# A nanobody against an MPN domain, change by change

A loop phenylalanine of the target, an MPN domain-containing protein from the FCB group, sits among side chains of the starting nanobody's CDR2. Nearby, CDR1 rests against a helix and CDR3 reaches across several loops. All structures and binding effects described here are computed, not measured.

Target sequence: MDTVEVDTAAWERIEVHALKDYPEECCGLLIQTAEGDAVVHPCENIQNKLHEQDPETHPRTPKTAYRMDDLQVARVLKETEDAGGRLSVIYHSHIDCDAYFSEEDQNAAQFFGEPAYPGVTYLVVSVVDRKIENRKAFAWSDATSQFEEVPLKLV

Starting nanobody: QVQLVESGGGLVQAGGSLRLSCAASGSTFLIRGMGWYRQAPGKQRELVAVISRGGRTKYADSVEGRSTISSDNAKNTVYLQLSSLKPEDTAVYYCNAIVPGPGGFGGTRSYWGQGTQVTVSS

Computed backbone of the complex, before any changes:
């Protein structure tokens, strides 16, 4: 698996977002523009709204789960496509636990044994006791038909 | 927003063939799969066939060997070739498009066409 490169300034913005939202999971998108620039789009974690509206359907709170606003994401992705850029990373944080890619994350990231967002890296940021503890990147492996941990390098 | 336009339905004699088409428009770059379902009067809507963006297919047992689903990803169009048609294939056929959620738990969305009637006479 090839090493995934993330722009250092983009990573720093993701760190700030994860720390600001602690103890709730943060989430967002990293766009690579047609000009080669990295742009971070922090997204609202609407899991709290879902939980408050219908706790039987959405039993998890934003401390253990995240859900992006579909309209916000659709707008970002459309603007990206129209401008010739691409979605490069989908990120979220874990609260007071390790950075890992759960079975639920795997299921959400694929359809019919294919990646839901081809070419996209998932970045999981572990925040423990209000500090960044770890970060891990996961990319699609055709060999295993699932996302696997890959080396991450800041550039 | 994804919109689906079906065509190709109609009246056909038993043993005949039909080709259904469904063109997607709107935010089509998000579609990861398309397919066909059908609903006969008084019955539940059932899967007929589905194809992924990568070309993987699945067919219902009732039409396996008598149907072929294919796609033209550049045109965001899916086709269902039905052959050796039987009166029990009479139904409204619905095109379906699958858009995975943008991340997190839950969020895969299905979009549906208005349906096209297929009637197989004896």
């Amino acid at each position: 698996m090839d090493t995934v490169e993330v722009d250092t300034a983009a990573w720093e913005r993701i760190e700030v977002h994860a720390l600001k939202d602690y103890p709730e999971e943060c989430c967002g998108l990293l766009i690579q523009t047609a000009e080669g620039d990295a742009v971070v789009h922090p997204c609202e974690n609407i899991q709290n709204k879902l939980h408050e509206q219908d706790p039987e359907t959405h039993p998890r709170t934003p401390k253990t789960a995240y859900r992006m606003d579909d309209l916000q994401v659709a707008r970002v992705l459309k603007e990206t496509e129209d401008a010739g850029g691409r979605l490069s990373v989908i990120y979220h944080s874990h609260i007071d636990c390790d950075a890992y890619f759960s079975e639920e994350d795997q299921n959400a990231a694929q359809f019919f044994g294919e990646p839901a967002y081809p070419g996209v890296t998932y970045l999981v940021v572990s925040v423990v006791d209000r500090k960044i503890e770890n970060r891990k990147a996961f990319a699609w492996s055709d060999a295993t038909s699932q996302f696997e941990e890959v080396p991450l390098k800041l550039v | 927003q994804v919109q689906l336009v079906e065509s190709g339905g109609g009246l056909v004699q038993a043993g005949g063939s039909l080709r259904l088409s469904c063109a997607a428009s709107g935010s089509t770059f998000l579609i990861r799969g398309m397919g066909w379902y059908r609903q006969a009067p008084g019955k539940q809507r059932e899967l007929v066939a589905v194809i992924s963006r990568g070309g993987r297919t699945k067919y219902a047992d009732s039409v396996e060997g008598r149907s072929t689903i294919s796609s033209d990803n550049a045109k965001n169009t899916v086709y269902l070739q039905l052959s050796s048609l039987k009166p029990e294939d009479t139904a409204v056929y619905y095109c379906n498009a699958i858009v995975p959620g943008p991340g997190g738990f839950g969020g895969t969305r299905s979009y549906w066409g208005q349906g096209t009637q297929v009637t197989v006479s004896s």

Numbering is sequential along each chain and follows no antibody scheme. Each step changes the incumbent, the best nanobody so far, and is compared with it.

## 1. Positions 54, 105 and 109

Binder Gly54 hydrogen-bonds through its backbone to target Glu114, Phe105 lies against target Arg60, Ala65 and Glu104, and Arg109 pairs with target Asp70. What happens with arginine in place of Gly54, tyrosine in place of Phe105 and glutamate in place of Arg109?

Prediction: The modelled interface deteriorates. Arg54 and Glu109 find salt bridges to target Asp142 and Arg67, and Tyr105 bonds to target Arg60. However, Glu109 sits near the like-charged Asp70 and backbone bonds at 54 and 105 disappear, which may outweigh the additions.

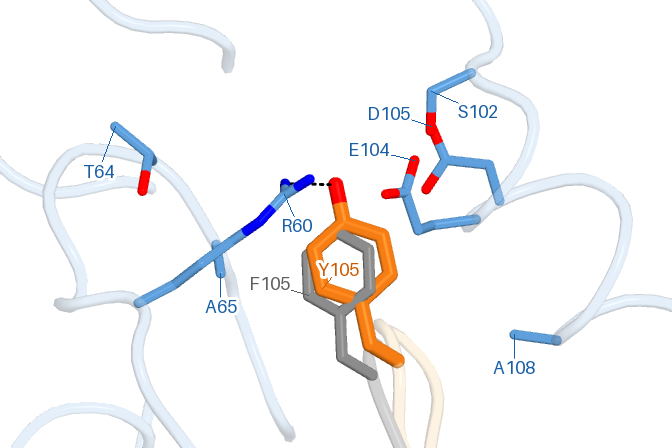
Tyrosine in place of Phe105 near target Arg60, Ala65 and Glu104, with the old side chain gray, the new one orange and target residues blue. Each close-up shows one of several predicted models, with close polar atoms joined by dashes; a bond that most other predictions lack is treated as absent in the text.

## 2. Position 98

Ile98 in CDR3 touches target Phe111. Would phenylalanine in place of Ile98 make a better partner?

Prediction: This nanobody is predicted to bind worse. Phe98 meets the same ring and nothing new, so the contacts leave the loss unexplained.

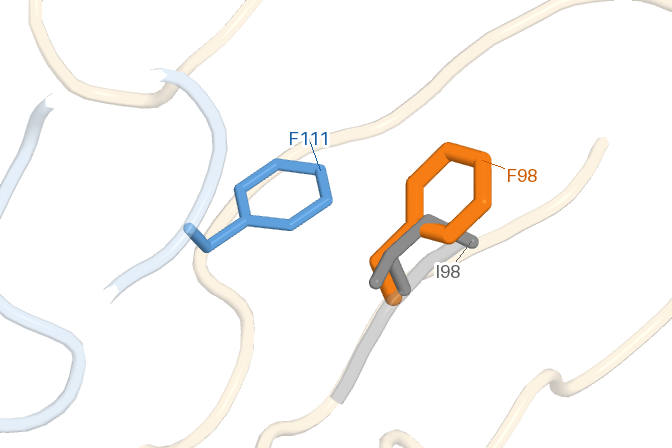
Phenylalanine in place of Ile98, beside target Phe111.

## 3. Position 105

Besides its ring contacts, binder Phe105 shares a backbone hydrogen bond with target Tyr66. What about valine in place of Phe105?

Prediction: Predicted binding is essentially unchanged, and the incumbent stays. Val105 keeps only target Glu104, while binder Gly106 gains a backbone bond to target Arg67. The ring appears dispensable.

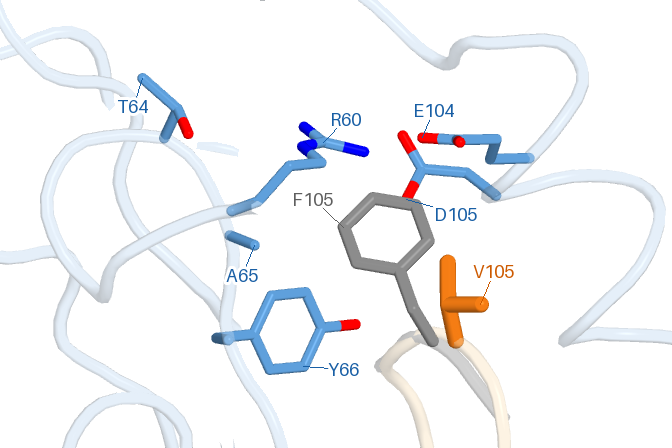
Valine in place of Phe105, near target Arg60, Ala65 and Glu104.

## 4. Positions 102 and 105

Pro102 in CDR3 rests on target Met68 and Val73, and Phe105 still lies by target Arg60, Ala65 and Glu104. How does isoleucine in place of Pro102 fare with threonine in place of Phe105?

Prediction: The modelled interface improves, and this becomes the incumbent. Ile102 extends to target Ile90 and Tyr117 and bonds backbone to backbone with Met68, while Thr105 only grazes target Glu104. Isoleucine plausibly fills a hydrophobic pocket and supplies the amide hydrogen proline lacks, though neither change is tested alone.

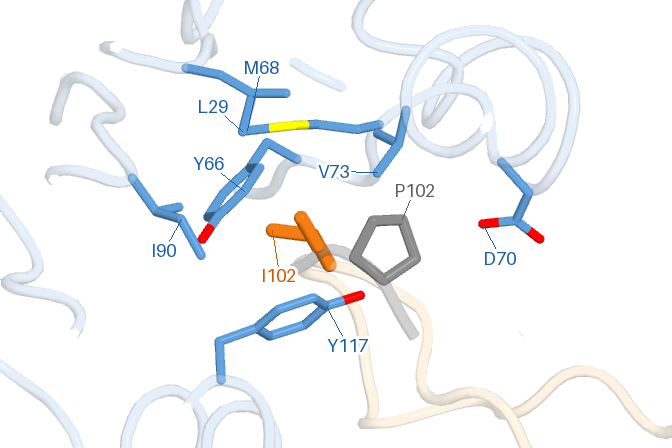
Isoleucine in place of Pro102, among target Met68, Val73, Ile90 and Tyr117.

## 5. Positions 56 and 109

Arg56 in CDR2 lies on target Phe112, bonds to the backbone of Phe112 and Gly113, and pairs with Glu114. Binder Arg109 touches target Asp70. What follows from tyrosine in place of Arg56 and asparagine in place of Arg109?

Prediction: A predicted loss. Asn109 hydrogen-bonds to Asp70, but Tyr56 retains only the Phe112 contact. Losing arginine's charge and hydrogen bonds there is a likely cost.

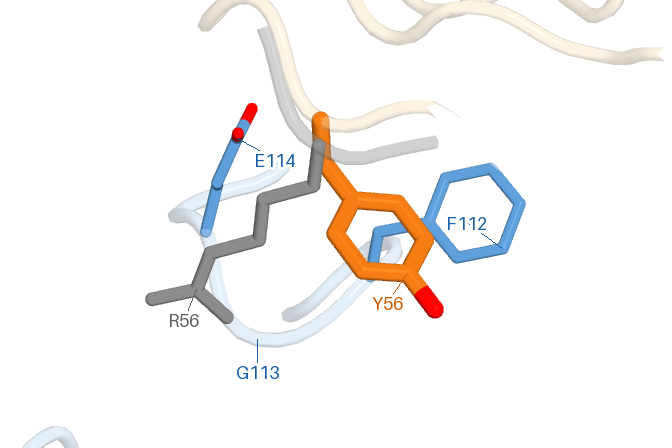
Tyrosine in place of Arg56, beside target Phe112, Gly113 and Glu114.

## 6. Positions 54 and 103

Binder Gly54 bonds to target Glu114, while Gly103 merely brushes target Tyr66, Arg67 and Ala108. What comes of serine in place of Gly54 and leucine in place of Gly103?

Prediction: The nanobody is far less likely to bind, by the model. Ser54 still bonds to Glu114, but Leu103 makes little contact, the pose shifts, and binder Ile102 and Gly104 lose their backbone bonds to target Met68 and Tyr66. Leucine may distort the loop, although serine's share is unknown.

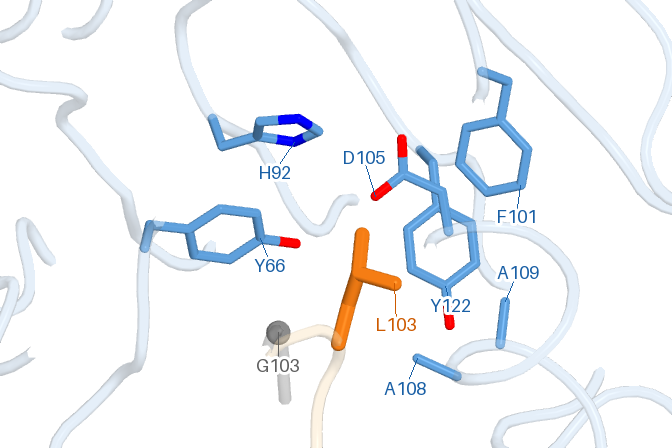
Leucine in place of Gly103, near target Tyr66, Asp105 and Ala108.

## 7. Positions 50, 56 and 101

Binder Val50 touches target Phe112, Arg56 grips target Phe112 to Glu114, and Gly101 skims target Arg67 and Asp70. Consider arginine in place of Val50, proline in place of Arg56 and aspartate in place of Gly101: better or worse?

Prediction: Predicted binding is greatly reduced. Asp101 pairs with Arg67 and Arg50 touches Phe112, but Pro56 only rests against Glu114, and binder Ser52 leaves Phe112. Dismantling the CDR2 network probably contributes.

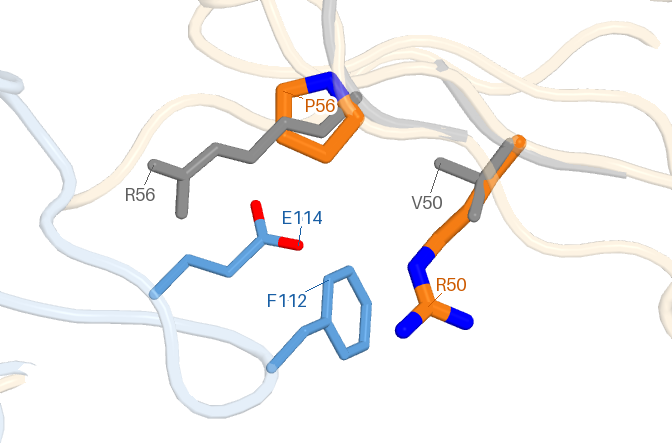
Proline in place of Arg56 and arginine in place of Val50 near target Phe112 and Glu114, with the old binder laid onto the new pose.

## 8. Positions 29 and 102

Phe29 in CDR1 lies along the target helix at Leu77, Lys78 and Glu81, and binder Ile102 occupies the pocket by target Met68. What do tryptophan in place of Phe29 and glutamine in place of Ile102 do?

Prediction: A large predicted loss. The pose shifts and Trp29 trades Leu77 for Ala74. Gln102 bonds to target Tyr66 and Met68 but abandons Val73, Ile90 and Tyr117. A polar amide probably suits this pocket poorly, though the larger ring may also interfere.

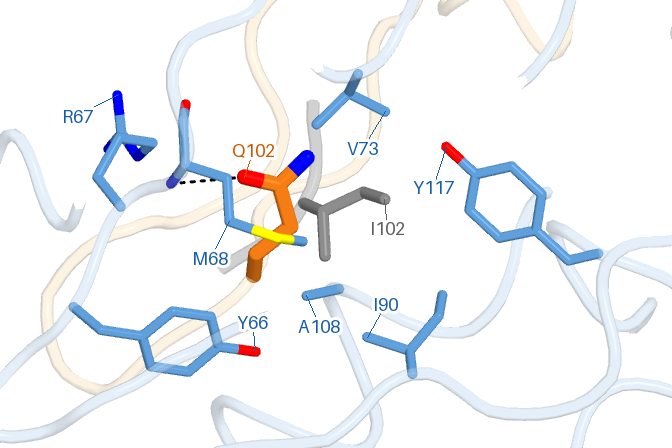
Glutamine in place of Ile102, with target Tyr66, Met68, Val73, Ile90 and Tyr117.

## 9. Positions 99, 104 and 106

In CDR3, Val99 has no stable target contact, Gly104 bonds to the backbone of target Tyr66, and Gly106 grazes target Ala108. What of isoleucine in place of Val99, serine in place of Gly104 and serine in place of Gly106?

Prediction: This design is predicted to bind better, and all three changes carry forward. Ser104 touches target Ala65 and adds a bond to Tyr66's backbone, Ser106 bonds to the backbone of target Asn107, and Ile99 still lacks a steady partner. Small hydroxyls may suit this exposed backbone, but the credit cannot be divided.

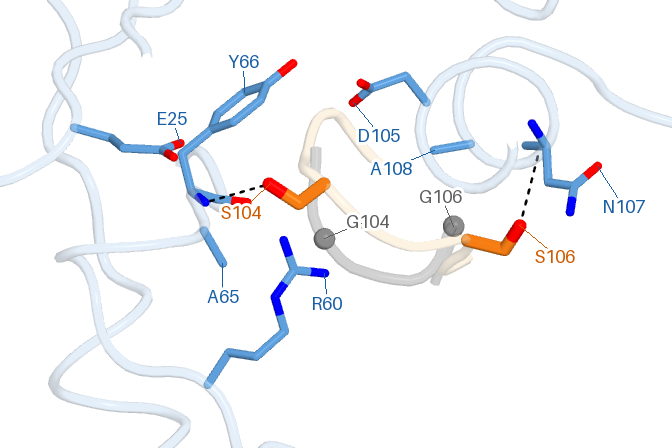
Serines in place of Gly104 and Gly106, near target Ala65, Tyr66 and Asn107.

## 10. Position 101

Binder Gly101 makes only glancing contact with target Arg67, Asp70, Ala108 and Tyr117. How does leucine in place of Gly101 compare?

Prediction: A predicted gain, giving a new incumbent. Leu101 settles against Arg67 and Asp70, and binder Ile102 gains a backbone bond to Arg67. Even charged residues offer carbon surfaces, which a side chain here can apparently cover.

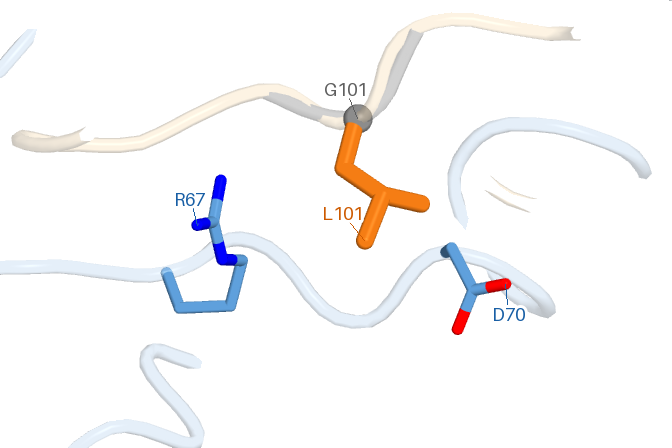
Leucine in place of Gly101, beside target Arg67 and Asp70.

## 11. Position 105

Binder Thr105 now hydrogen-bonds to target Arg67 through side chain and backbone, and touches target Glu104. Does serine in place of Thr105 matter?

Prediction: The modelled interface holds about level, so threonine stays. Ser105 keeps only the backbone bond, suggesting again that this side chain contributes little.

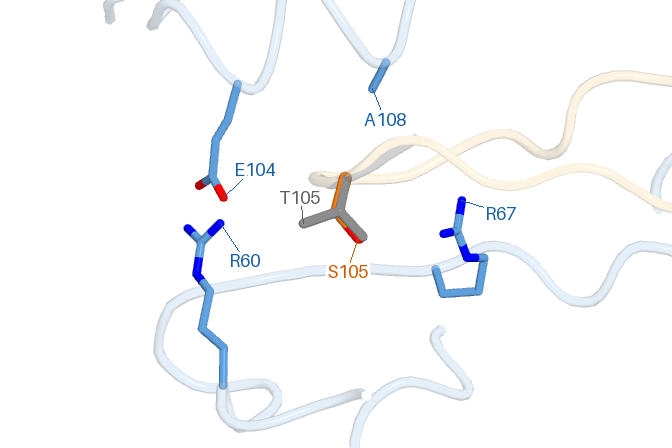
Serine in place of Thr105, near target Arg67 and Glu104.

## 12. Position 101

Binder Leu101 lies against two charged target residues, Arg67 and Asp70. What happens with glutamine in place of Leu101?

Prediction: Predicted binding is much the same, and leucine is kept. Gln101 covers both residues and hydrogen-bonds to Asp70, while binder Ile102 loses its bond to Arg67. Filling the space seems to count for more than hydrophobicity.

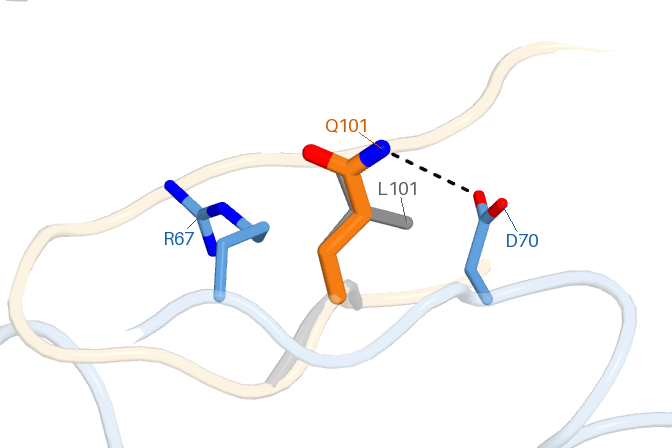
Glutamine in place of Leu101, beside target Arg67 and Asp70.

## 13. Positions 52 and 54

Binder Ser52 touches target Phe112 and, like Gly54, hydrogen-bonds to target Glu114. What is the effect of arginine in place of Ser52 and serine in place of Gly54?

Prediction: The nanobody is less likely to bind, by the model. Arg52 pairs with Glu114 and bonds to Phe112's backbone, and Ser54 bonds to Glu114. Yet binder Arg32 loses its Glu114 salt bridge and Arg56 releases Phe112. The new arginine may simply displace existing partners.

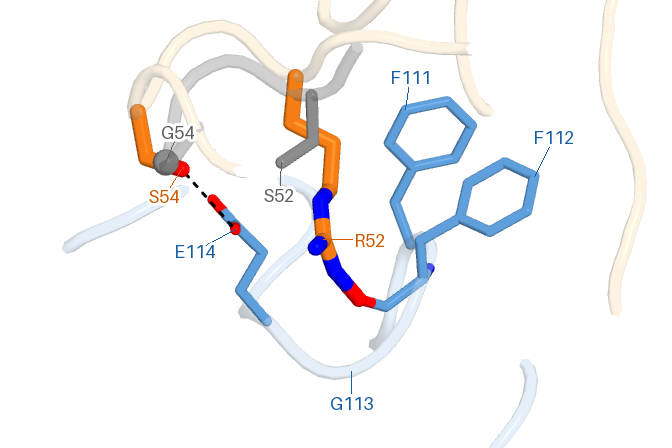
Arginine in place of Ser52 and serine in place of Gly54, near target Phe112 and Glu114.

## 14. Position 103

Binder Gly103 scarcely contacts target Tyr66, Arg67 and Ala108. What about phenylalanine in place of Gly103?

Prediction: The modelled interface deteriorates sharply. Phe103 leans on Arg67, while binder Ile102 and Thr105 lose their hydrogen bonds to it. Together with step 6, this suggests that the loop needs glycine's small size or backbone freedom here.

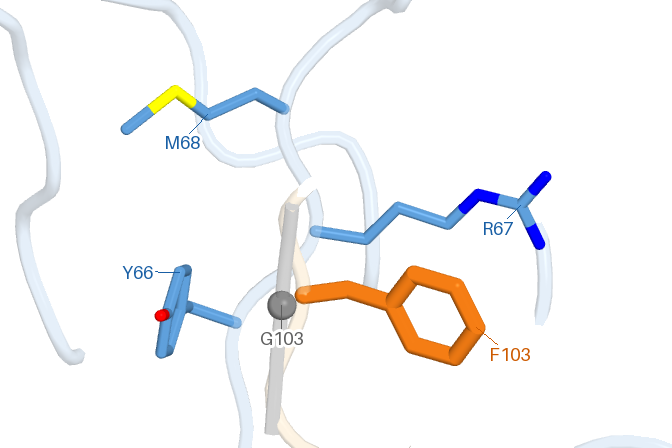
Phenylalanine in place of Gly103, near target Tyr66, Arg67 and Met68.

## 15. Positions 101 and 104

Binder Leu101 covers target Arg67 and Asp70, while Ser104 touches target Ala65 and bonds to Tyr66's backbone. How do glutamine in place of Leu101 and aspartate in place of Ser104 fare together?

Prediction: Predicted binding is reduced. Gln101 bonds to Arg67 and Asp70, and Asp104 pairs with target Arg60, but the serine hydroxyl's bond disappears, as does binder Ser106's bond to target Asn107. Glutamine alone is neutral, so aspartate is the likelier cause despite its salt bridge.

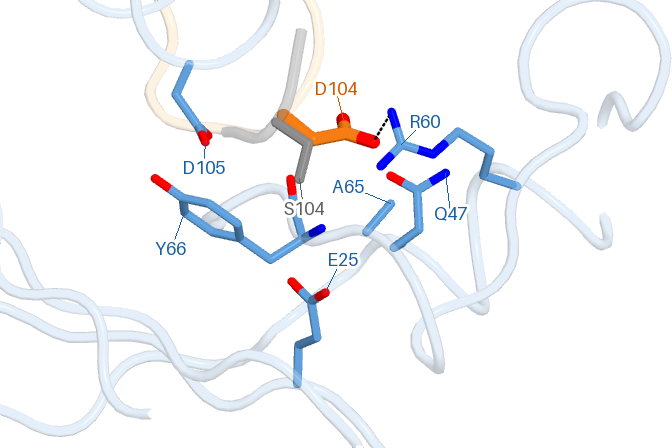
Aspartate in place of Ser104, near target Arg60, Ala65 and Tyr66.

## 16. Positions 101, 102 and 106

Binder Leu101 covers target Arg67 and Asp70, Ile102 fills the pocket, and Ser106 bonds to target Asn107. What results from glycine in place of Leu101, proline in place of Ile102 and glycine in place of Ser106?

Prediction: This design is predicted to bind much worse. Gly101 makes scant contact, Pro102 no longer reaches target Tyr66, Ile90 or Tyr117, and Gly106 bonds to Arg67 instead. Undoing step 10 probably explains part of the loss, and the emptier pocket may add to it.

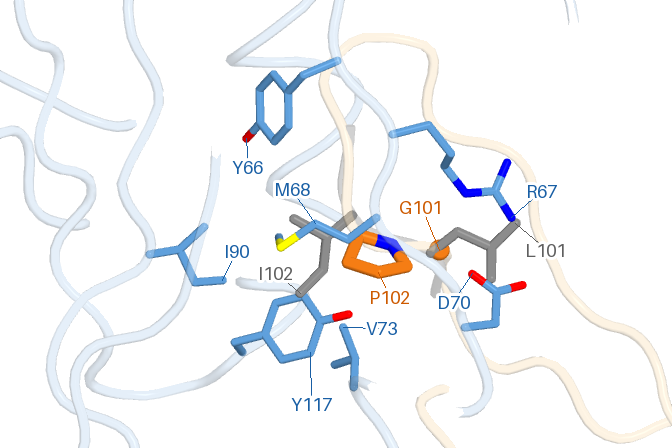
Proline in place of Ile102 and glycine in place of Leu101, near target Arg67, Met68, Ile90 and Tyr117.

## 17. Position 106

Binder Ser106 hydrogen-bonds to the backbone of target Asn107. What does aspartate in place of Ser106 bring?

Prediction: Neither a predicted gain nor a loss, so serine remains. Asp106 touches Asn107 and bonds to target Arg67 and the backbone of Ala108. One set of polar contacts apparently substitutes for another.

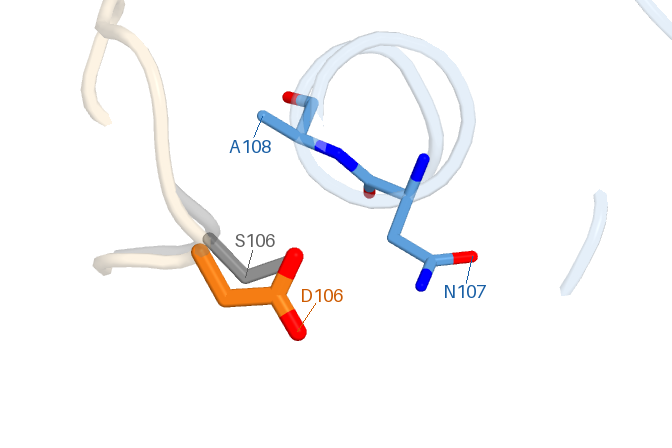
Aspartate in place of Ser106, beside target Asn107 and Ala108.

## 18. Positions 32 and 106

Arg32 in CDR1 lies against target Phe111, Ala116 and Pro118 and pairs with Glu114, while binder Ser106 bonds to target Asn107. What follows from glycine in place of Arg32 and glycine in place of Ser106?

Prediction: The modelled interface deteriorates. Both glycines make only faint contact, and binder Ile102 loses its bond to target Arg67. Arginine's lost packing and salt bridge plausibly matter, though neither change is isolated.

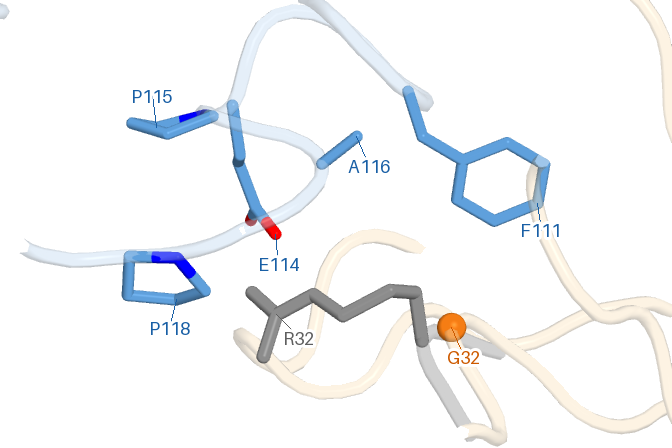
Glycine in place of Arg32, near target Phe111, Glu114, Ala116 and Pro118.

## What this target wants

The best design is the incumbent from step 10, carrying Ile99, Leu101, Ile102, Ser104, Thr105 and Ser106. It is predicted to bind far better than the starting nanobody, and its modelled interface is confident.

Final nanobody: QVQLVESGGGLVQAGGSLRLSCAASGSTFLIRGMGWYRQAPGKQRELVAVISRGGRTKYADSVEGRSTISSDNAKNTVYLQLSSLKPEDTAVYYCNAIIPLIGSTSGTRSYWGQGTQVTVSS

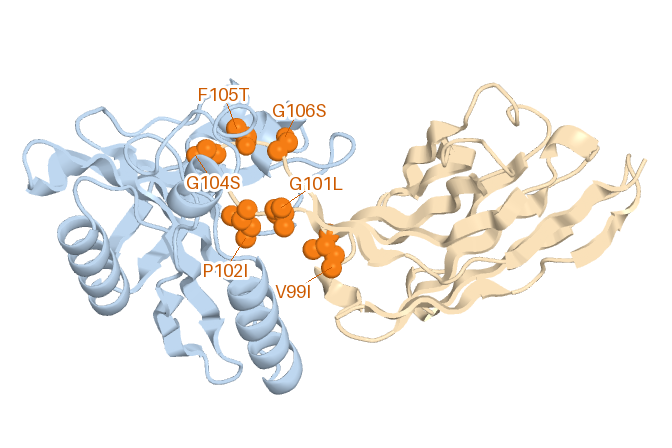
The whole final complex, with the target pale blue, the binder pale orange and side chains that differ from the start as orange spheres.

In CDR3, the predictions favor a branched hydrophobic residue at 102, reaching target Met68, Val73, Ile90 and Tyr117, and leucine or glutamine at 101, covering target Arg67 and Asp70. They favor glycine at 103 and serine at 104, which keep the loop bonded along target Tyr66 to Met68. Positions 105 and 106 are more forgiving.

Elsewhere they favor retaining binder Phe29 against the target helix, Ile98 against target Phe111, Arg109 beside target Asp70, and Arg32 and Arg56 around target Glu114, with small residues at 52 and 54. Apart from Ile98, that advice rests on combined changes.

The predictions disfavor bulk at 103 and a ring at 98, and probably a polar residue at 102, aspartate at 104 or another arginine crowding Glu114. A new salt bridge is no assurance of a predicted gain when it costs existing packing or hydrogen bonds.